Target, a DUF6471 domain-containing protein from Noviherbaspirillum denitrificans: MDWGGEARRILKTEMQALSWGYRDLSEHLGILGVEMDPPAINRRINRGNFSAAFLLMCLKAMRLRIDVVPEGSAPKRRAEREKPIDALESVIEIWGTKAR

Starting binder, a nanobody numbered sequentially along its chain: QVQLVETGGGLVQPGGSLRLSCAASGFNFKSGAYGWARQVPGKGLEWVSYILYNGKSGYQDSVKGRFTISRDNAKSTVYLQMNSLKPEDTAVYYCATLVFNEETDELEKSWGQGTQVTVSS

This is the structural model for those sequences.
């Protein structure tokens, strides 16, 4: 099993579903406060040596989460996205509100 | 510790202009994403604008074309230039930052104390 290749495939599949390039991912990672330009993202994803934290951040930037289920579970139907991801809406969701 | 201090608020007539400043300290300013939010007393917080580490920025539709966010990394300061001000822009304006700390793998979020902007005849 090529685990690094599987992790890379997950990211590339979800980026393709959004029609995102590395520039788009770089912008949305920037909304998370992550400084990583498109060439750096390209290198990290394609080497397949990125951390689990990096994987989760990239999924969050794409407004995705991971659900863990037992092996042999029926595959979940993939939800279709109704709208492109909006950067300001991502700021609202991720940055939240001022604590009282 | 991250500290954000807003200045530049005040009373201005409709159609006027103000420039808000947000001075940042206690962290690596260049890495941060910054934003401006506003709040009318008794109402919820409303995001106005954001600016990323590379200078890319975005705006709420109601201020697009009138407000401009910018950053000066040498002065560790974020600005919000507000032109063609309307009474509806009256609010307390807050600066905020979000920085990913690669050493701790944690998102660090901080807010300023706010500065009052009043647009009235």

The site on the target has two main parts. One runs from Ser26 to Asp37, through a helix and into a loop, with Ala53 and Met57 nearby. The other runs from Ala87 to Lys98, a largely hydrophobic helix and the loop after it. The nanobody meets them with its three CDR loops and some framework residues. All structures and binding effects described here are computed predictions, not laboratory measurements.

## Round 1: position 109

Lys109 in the binder's CDR3 rests against the target's Trp95. What happens on changing lysine 109 to tyrosine?

Result: The substitution is predicted to be deleterious. The model cannot place this variant reliably, so any explanation is tentative, but a rigid ring may fit less easily than a flexible chain.

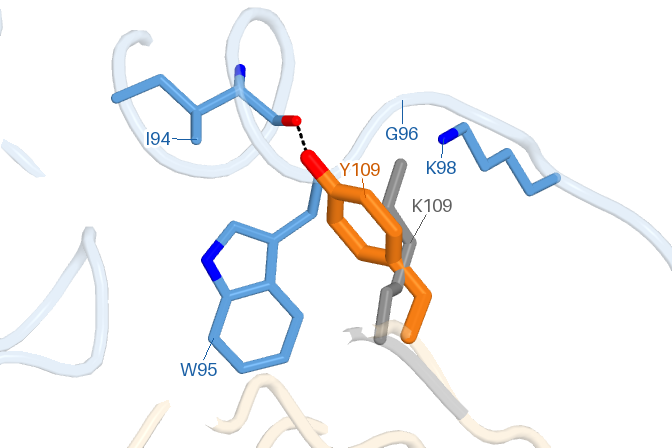
Lysine 109 to tyrosine near the target's Ile94, Trp95 and Lys98, with the old side chain gray, the new one orange and target residues blue. Throughout, dashed lines are the polar contacts of just the one model drawn; the description keeps to bonds found in a majority of the models.

## Round 2: position 50

The binder's Tyr50, in CDR2, lies on the target's Ala87, Leu88 and Val91. How does tyrosine 50 to arginine fare?

Result: This variant is expected to be a much weaker binder, with no dependable pose. A charge is probably costly on this hydrophobic patch.

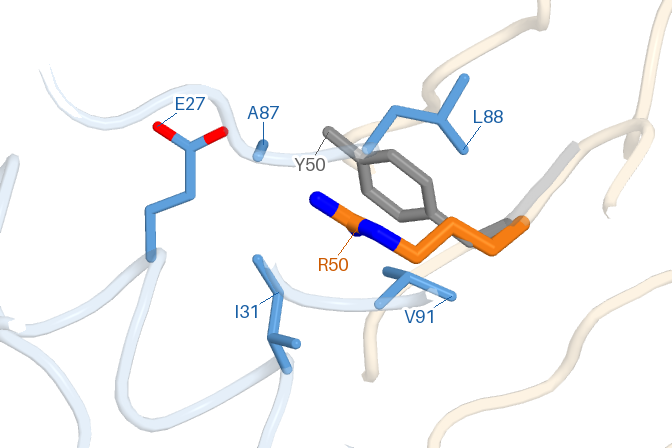
Tyrosine 50 to arginine, overlaid on the earlier pose, with the target's Ala87, Leu88 and Val91.

## Round 3: position 53

Tyr53 in CDR2 hydrogen-bonds to the target's Ser26 and Met36 backbone, and touches Gly30 and Glu35. What does tyrosine 53 to isoleucine do?

Result: It is predicted to be deleterious, and the pose becomes uncertain. A short, branched side chain may lack the reach and flat surface of a ring.

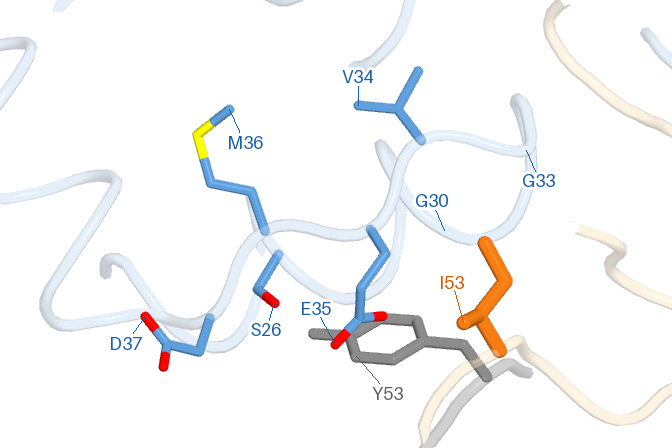
Tyrosine 53 to isoleucine beside the target's Ser26, Gly30, Glu35 and Met36.

## Round 4: position 52

The binder's Leu52, also in CDR2, contacts the target's Glu27, Gly30 and Ile31. What follows from leucine 52 to arginine?

Result: A much weaker binder is expected, and no convincing pose emerges. Although Glu27 offers an opposite charge, arginine may be too long for this spot.

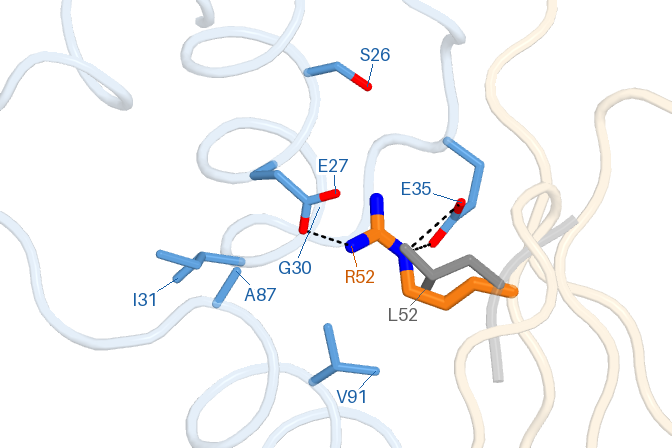
Leucine 52 to arginine near the target's Glu27, Gly30 and Ile31.

## Round 5: position 50

Back at the binder ring covering the target's Ala87, Leu88 and Val91, what about tyrosine 50 to aspartate?

Result: The change is predicted to be strongly deleterious, leaving the binder's placement unclear. Like arginine, aspartate probably fails to supply a broad nonpolar face.

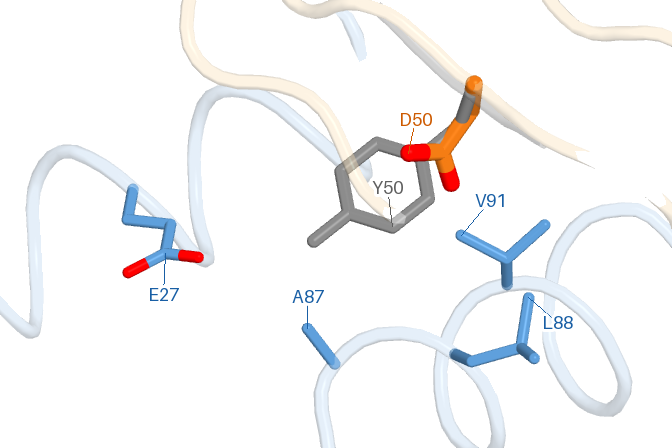
Tyrosine 50 to aspartate, overlaid on the earlier pose, with the target's Ala87, Leu88 and Val91.

## Round 6: position 35

The binder's Gly35, in CDR1, only grazes the target's Trp95. What is the effect of glycine 35 to leucine?

Result: The variant is expected to bind far more weakly and has no trustworthy pose. Glycine's lack of a side chain may leave room that Trp95 needs.

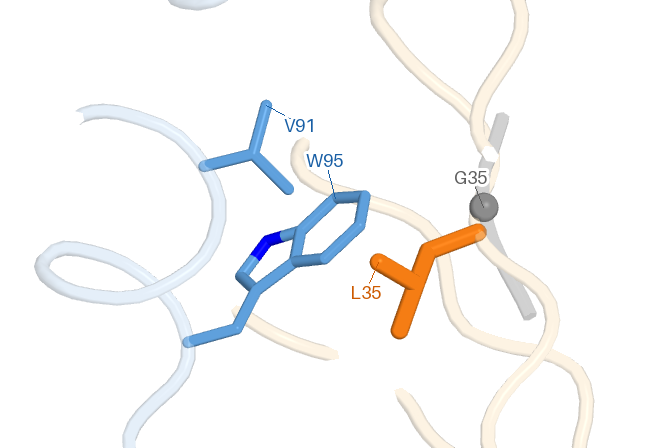
Glycine 35 to leucine beside the target's Val91 and Trp95.

## Round 7: position 53

The binder's Tyr53 still hydrogen-bonds to the target's Ser26 and Met36 backbone. How does tyrosine 53 to tryptophan compare?

Result: This substitution is predicted to be beneficial and joins the running best. Trp53 gives up both hydrogen bonds and lies along the target's Glu35, Met36 and Asp37, while the binder's Asp105 gains contact with the target's Ala53. A broad ring against the loop seems to outweigh the lost bonds.

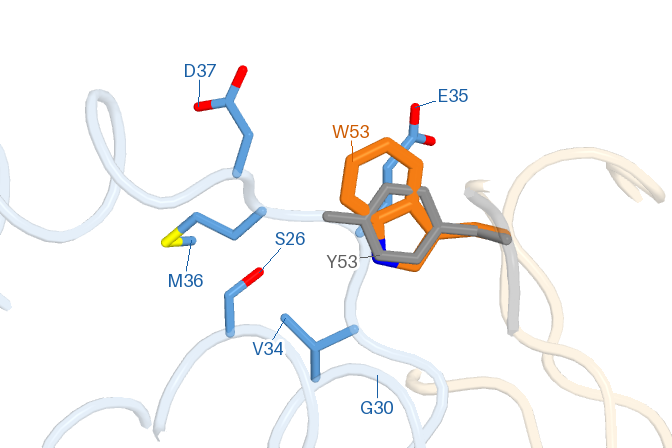
Tyrosine 53 to tryptophan with the target's Ser26, Glu35, Met36 and Asp37.

## Round 8: position 96

The binder's Ala96, in CDR3, sits against the target's Trp95. What comes of alanine 96 to tryptophan?

Result: The predicted effect is strongly deleterious, with no reliable pose. The new ring likely competes for the space occupied by the target's own tryptophan.

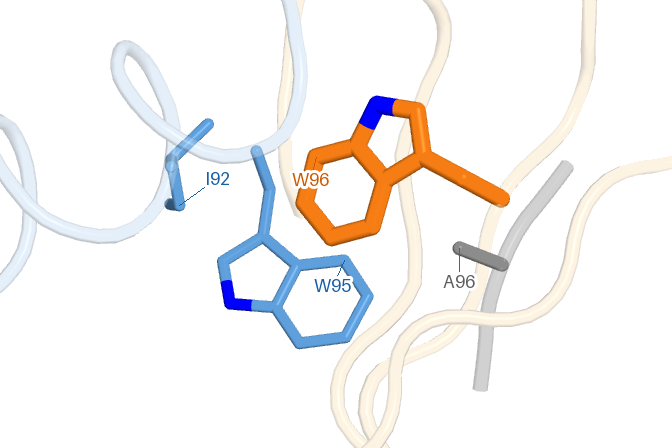
Alanine 96 to tryptophan near the target's Ile92 and Trp95.

## Round 9: position 34

The binder's Tyr34, in CDR1, makes only glancing contact with the target's Trp95. Does tyrosine 34 to phenylalanine matter?

Result: It is predicted to be neutral, so tyrosine stays. Phe34 is just as peripheral, suggesting that the hydroxyl adds little.

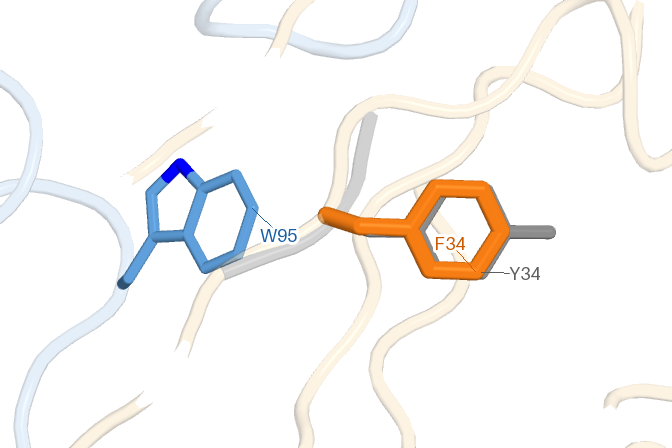
Tyrosine 34 to phenylalanine near the target's Trp95.

## Round 10: position 35

The binder now carries Trp53, and its Gly35 still just brushes the target's Trp95. How does glycine 35 to leucine do here?

Result: Once more, a much weaker binder is expected, without a settled pose. Crowding near Trp95 remains a plausible cause.

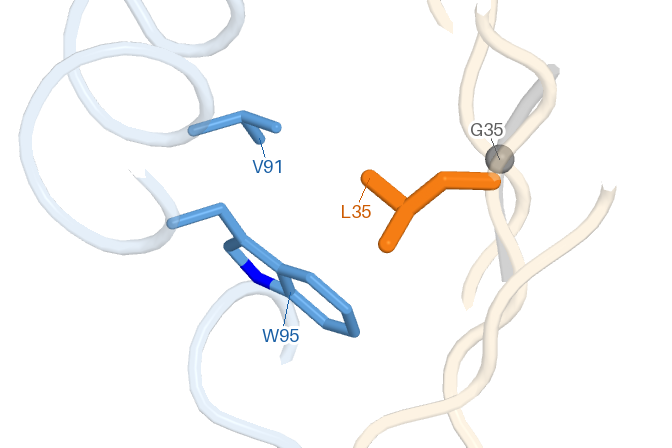
Glycine 35 to leucine with the target's Val91 and Trp95.

## Round 11: position 33

The binder's Ala33, in CDR1, also presses on the target's Trp95. What happens with alanine 33 to asparagine?

Result: The substitution is predicted to be strongly deleterious, and the model finds no clear placement. A larger, polar group may fit poorly against the ring.

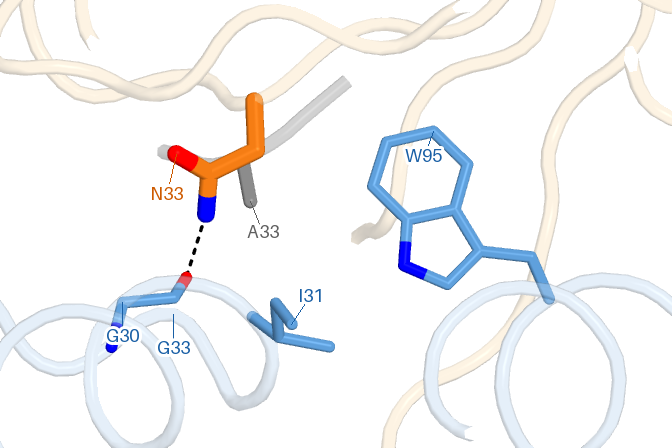
Alanine 33 to asparagine near the target's Ile31 and Trp95.

## Round 12: position 98

Leu98 in the binder's CDR3 touches the target's Leu32 and Trp95. What does leucine 98 to arginine bring?

Result: The variant is expected to be a stronger binder and becomes the running best. Arg98 keeps only the Trp95 contact. The binder's Asp105, Leu107 and Lys109 also lose their packing against the target's Ala53, Leu32 and Trp95, respectively. Arginine can lie favorably against aromatic rings, but these contacts do not explain the gain.

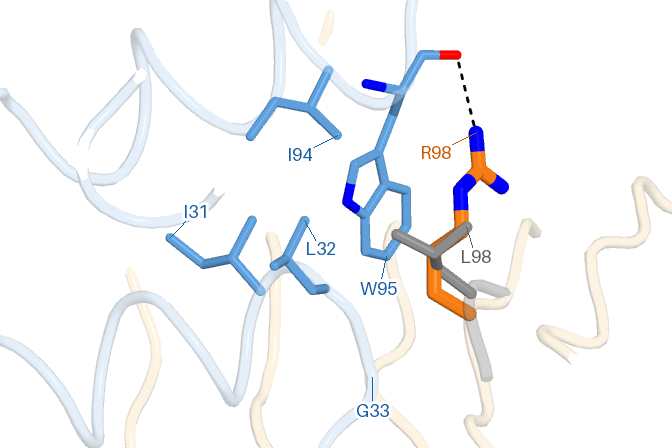
Leucine 98 to arginine with the target's Leu32 and Trp95.

## Round 13: position 98

With the binder's Arg98 resting on the target's Trp95, what about arginine 98 to valine?

Result: This is predicted to be neutral, and arginine is kept. Val98 touches both Leu32 and Trp95. The binder's Leu107 regains Leu32 and its Lys109 hydrogen-bonds to the target's Ile94 backbone, while its Ser31 and Ala96 lose packing on the target's Glu35 and Trp95. The gains and losses may cancel.

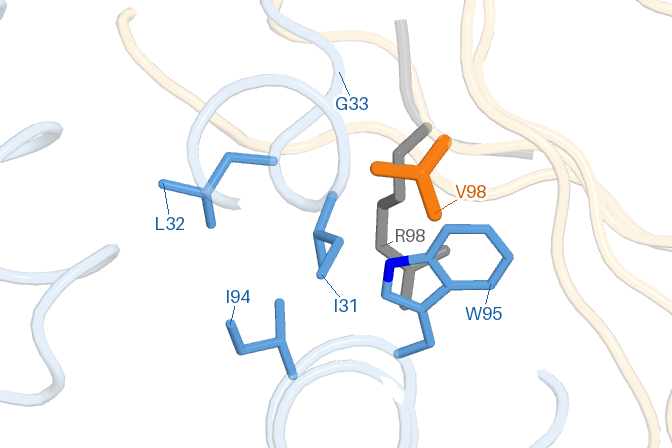
Arginine 98 to valine beside the target's Leu32, Ile94 and Trp95.

## Round 14: position 52

The binder's Leu52 lies against the target's Glu27, Gly30 and Ile31. How does leucine 52 to methionine turn out?

Result: It is expected to give a much weaker binder, with an unresolved pose. Since both methionine and arginine fare badly, leucine's compact, branched shape may matter beyond its hydrophobicity.

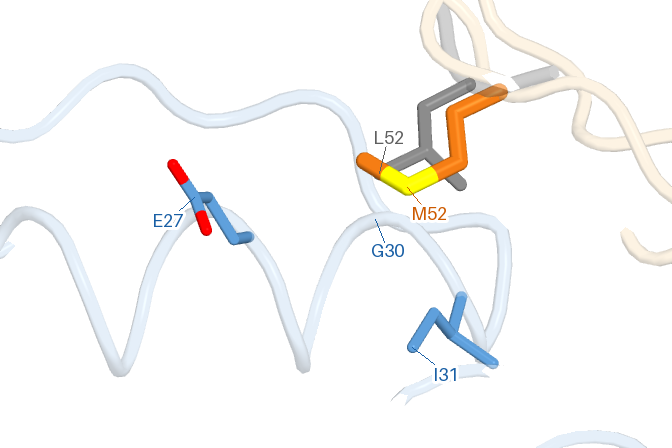
Leucine 52 to methionine with the target's Glu27, Gly30 and Ile31.

## Round 15: position 107

The binder's Leu107, in CDR3, is in marginal contact with the target's Leu32. What is the effect of leucine 107 to isoleucine?

Result: The change is predicted to be beneficial and is carried forward. Ile107 only skims the target's Leu32 and Val34, but the binder's Arg98 now packs against Leu32 and hydrogen-bonds to its backbone. The benefit may be indirect, through a better-seated CDR3.

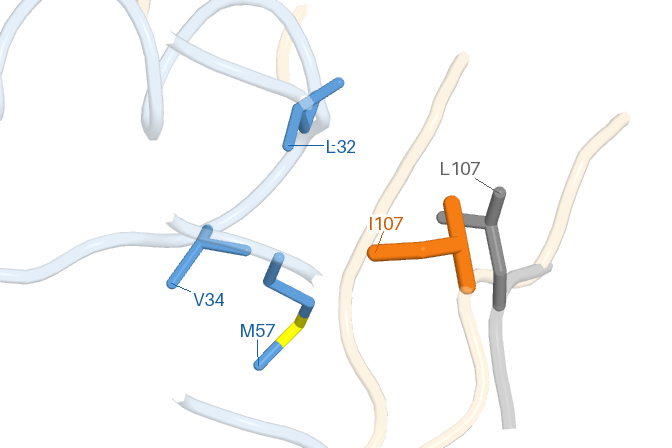
Leucine 107 to isoleucine near the target's Leu32, Val34 and Met57.

## Round 16: position 34

The binder's Tyr34 remains at the fringe of the target's Trp95. What does tyrosine 34 to phenylalanine do alongside Arg98 and Ile107?

Result: The prediction is again neutral, and the running best is unchanged. Either ring makes the same faint contact.

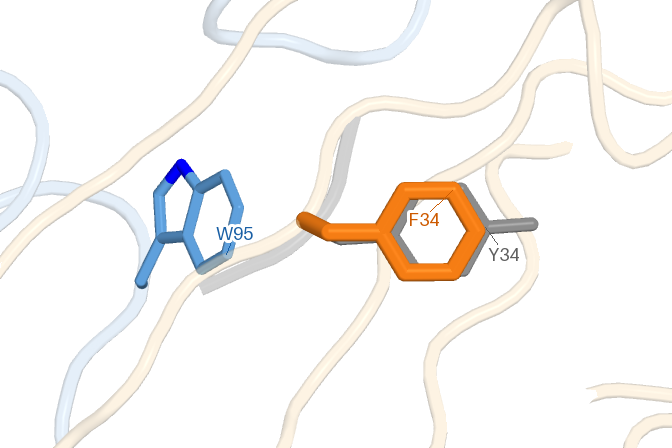
Tyrosine 34 to phenylalanine with the target's Trp95.

## Round 17: position 98

The binder's Arg98 touches the target's Leu32 and Trp95 and hydrogen-bonds to the Leu32 backbone. How does arginine 98 to lysine compare?

Result: It is predicted to be strongly deleterious. Lys98 contacts the target's Leu32, Ile94 and Trp95, and the binder's Ile107 packs on Leu32, but the hydrogen bond is gone. Valine matched arginine earlier without that bond, so the trouble may be a concentrated, unpartnered charge in nonpolar surroundings.

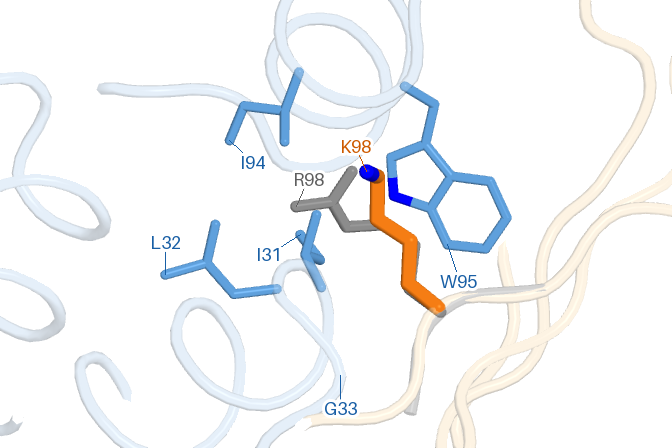
Arginine 98 to lysine beside the target's Leu32, Ile94 and Trp95.

## Round 18: position 50

The binder's Tyr50 spans the target's Ala87, Leu88 and Val91. What follows from tyrosine 50 to leucine?

Result: A far weaker binder is expected. Leu50 reaches only Val91, although the binder's Arg98 gains packing and a backbone hydrogen bond with the target's Ile94. Taken with the two charged variants, this suggests the patch needs the ring's breadth as well as nonpolar character.

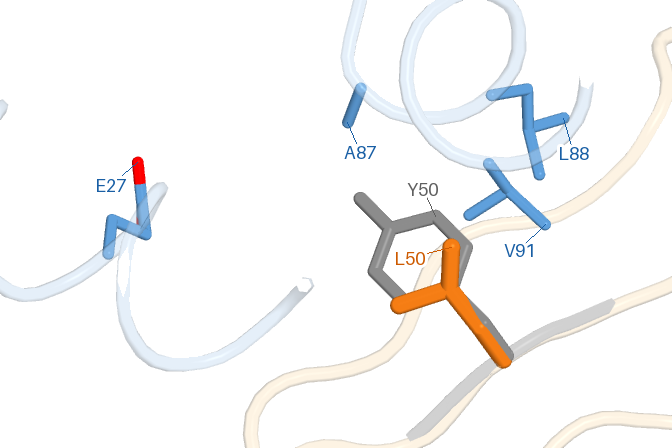
Tyrosine 50 to leucine with the target's Ala87, Leu88 and Val91.

## Round 19: position 53

The binder's Trp53 lies along the target's Glu35, Met36 and Asp37. What happens on reverting tryptophan 53 to tyrosine?

Result: The reversion is predicted to be deleterious, so tryptophan stays. Tyr53 recovers its hydrogen bonds to the target's Ser26 and Met36 backbone and touches Gly30 and Glu35, yet the larger ring again appears to count for more.

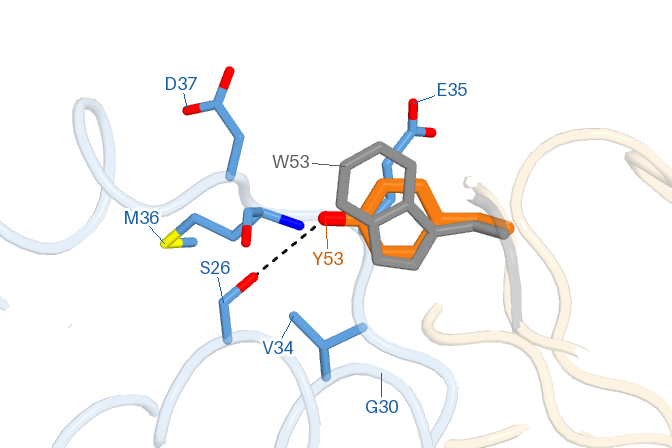
Tryptophan 53 to tyrosine with the target's Ser26, Glu35, Met36 and Asp37.

## What this target favors

The best design overall: QVQLVETGGGLVQPGGSLRLSCAASGFNFKSGAYGWARQVPGKGLEWVSYILWNGKSGYQDSVKGRFTISRDNAKSTVYLQMNSLKPEDTAVYYCATRVFNEETDEIEKSWGQGTQVTVSS

It carries three substitutions: tyrosine 53 to tryptophan, leucine 98 to arginine and leucine 107 to isoleucine. It is expected to be a much stronger binder than the start, though its modelled interface is only moderately confident.

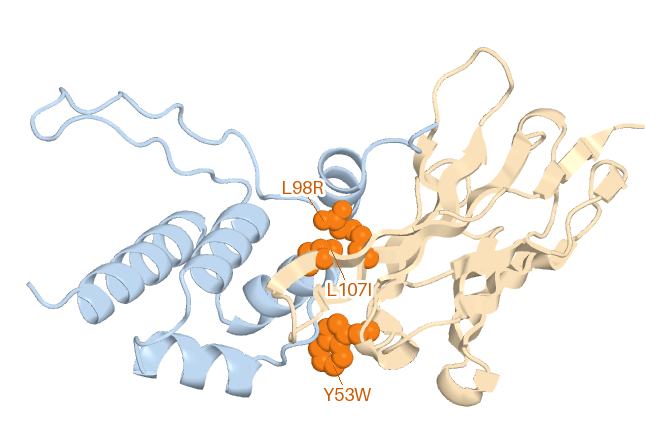
The whole final complex, with the target pale blue, the binder pale orange and side chains that differ from the start as orange spheres.

The predictions favor small binder residues around the target's Trp95: Ala33, Gly35 and Ala96. In CDR2, they favor Tyr50 across the hydrophobic helix, Leu52 against the target's Glu27 and Ile31, and Trp53 along the loop from Glu35 to Asp37. In CDR3, they favor Arg98 with Ile107, although valine did as well at 98 before isoleucine arrived. Position 34 accepts tyrosine or phenylalanine.

Other modelled contacts go untested. The binder's Lys30 and Lys56 form salt bridges with the target's Glu35 and Glu27, and its Phe100 meets the target's Gly33, Val34 and Met57. Framework residues Trp47, Tyr94 and Trp111 contact the target between Val91 and Lys98.

The predictions argue against added bulk around Trp95, charged or smaller residues at binder position 50, longer chains at 52, isoleucine at 53, lysine at 98 and tyrosine at 109.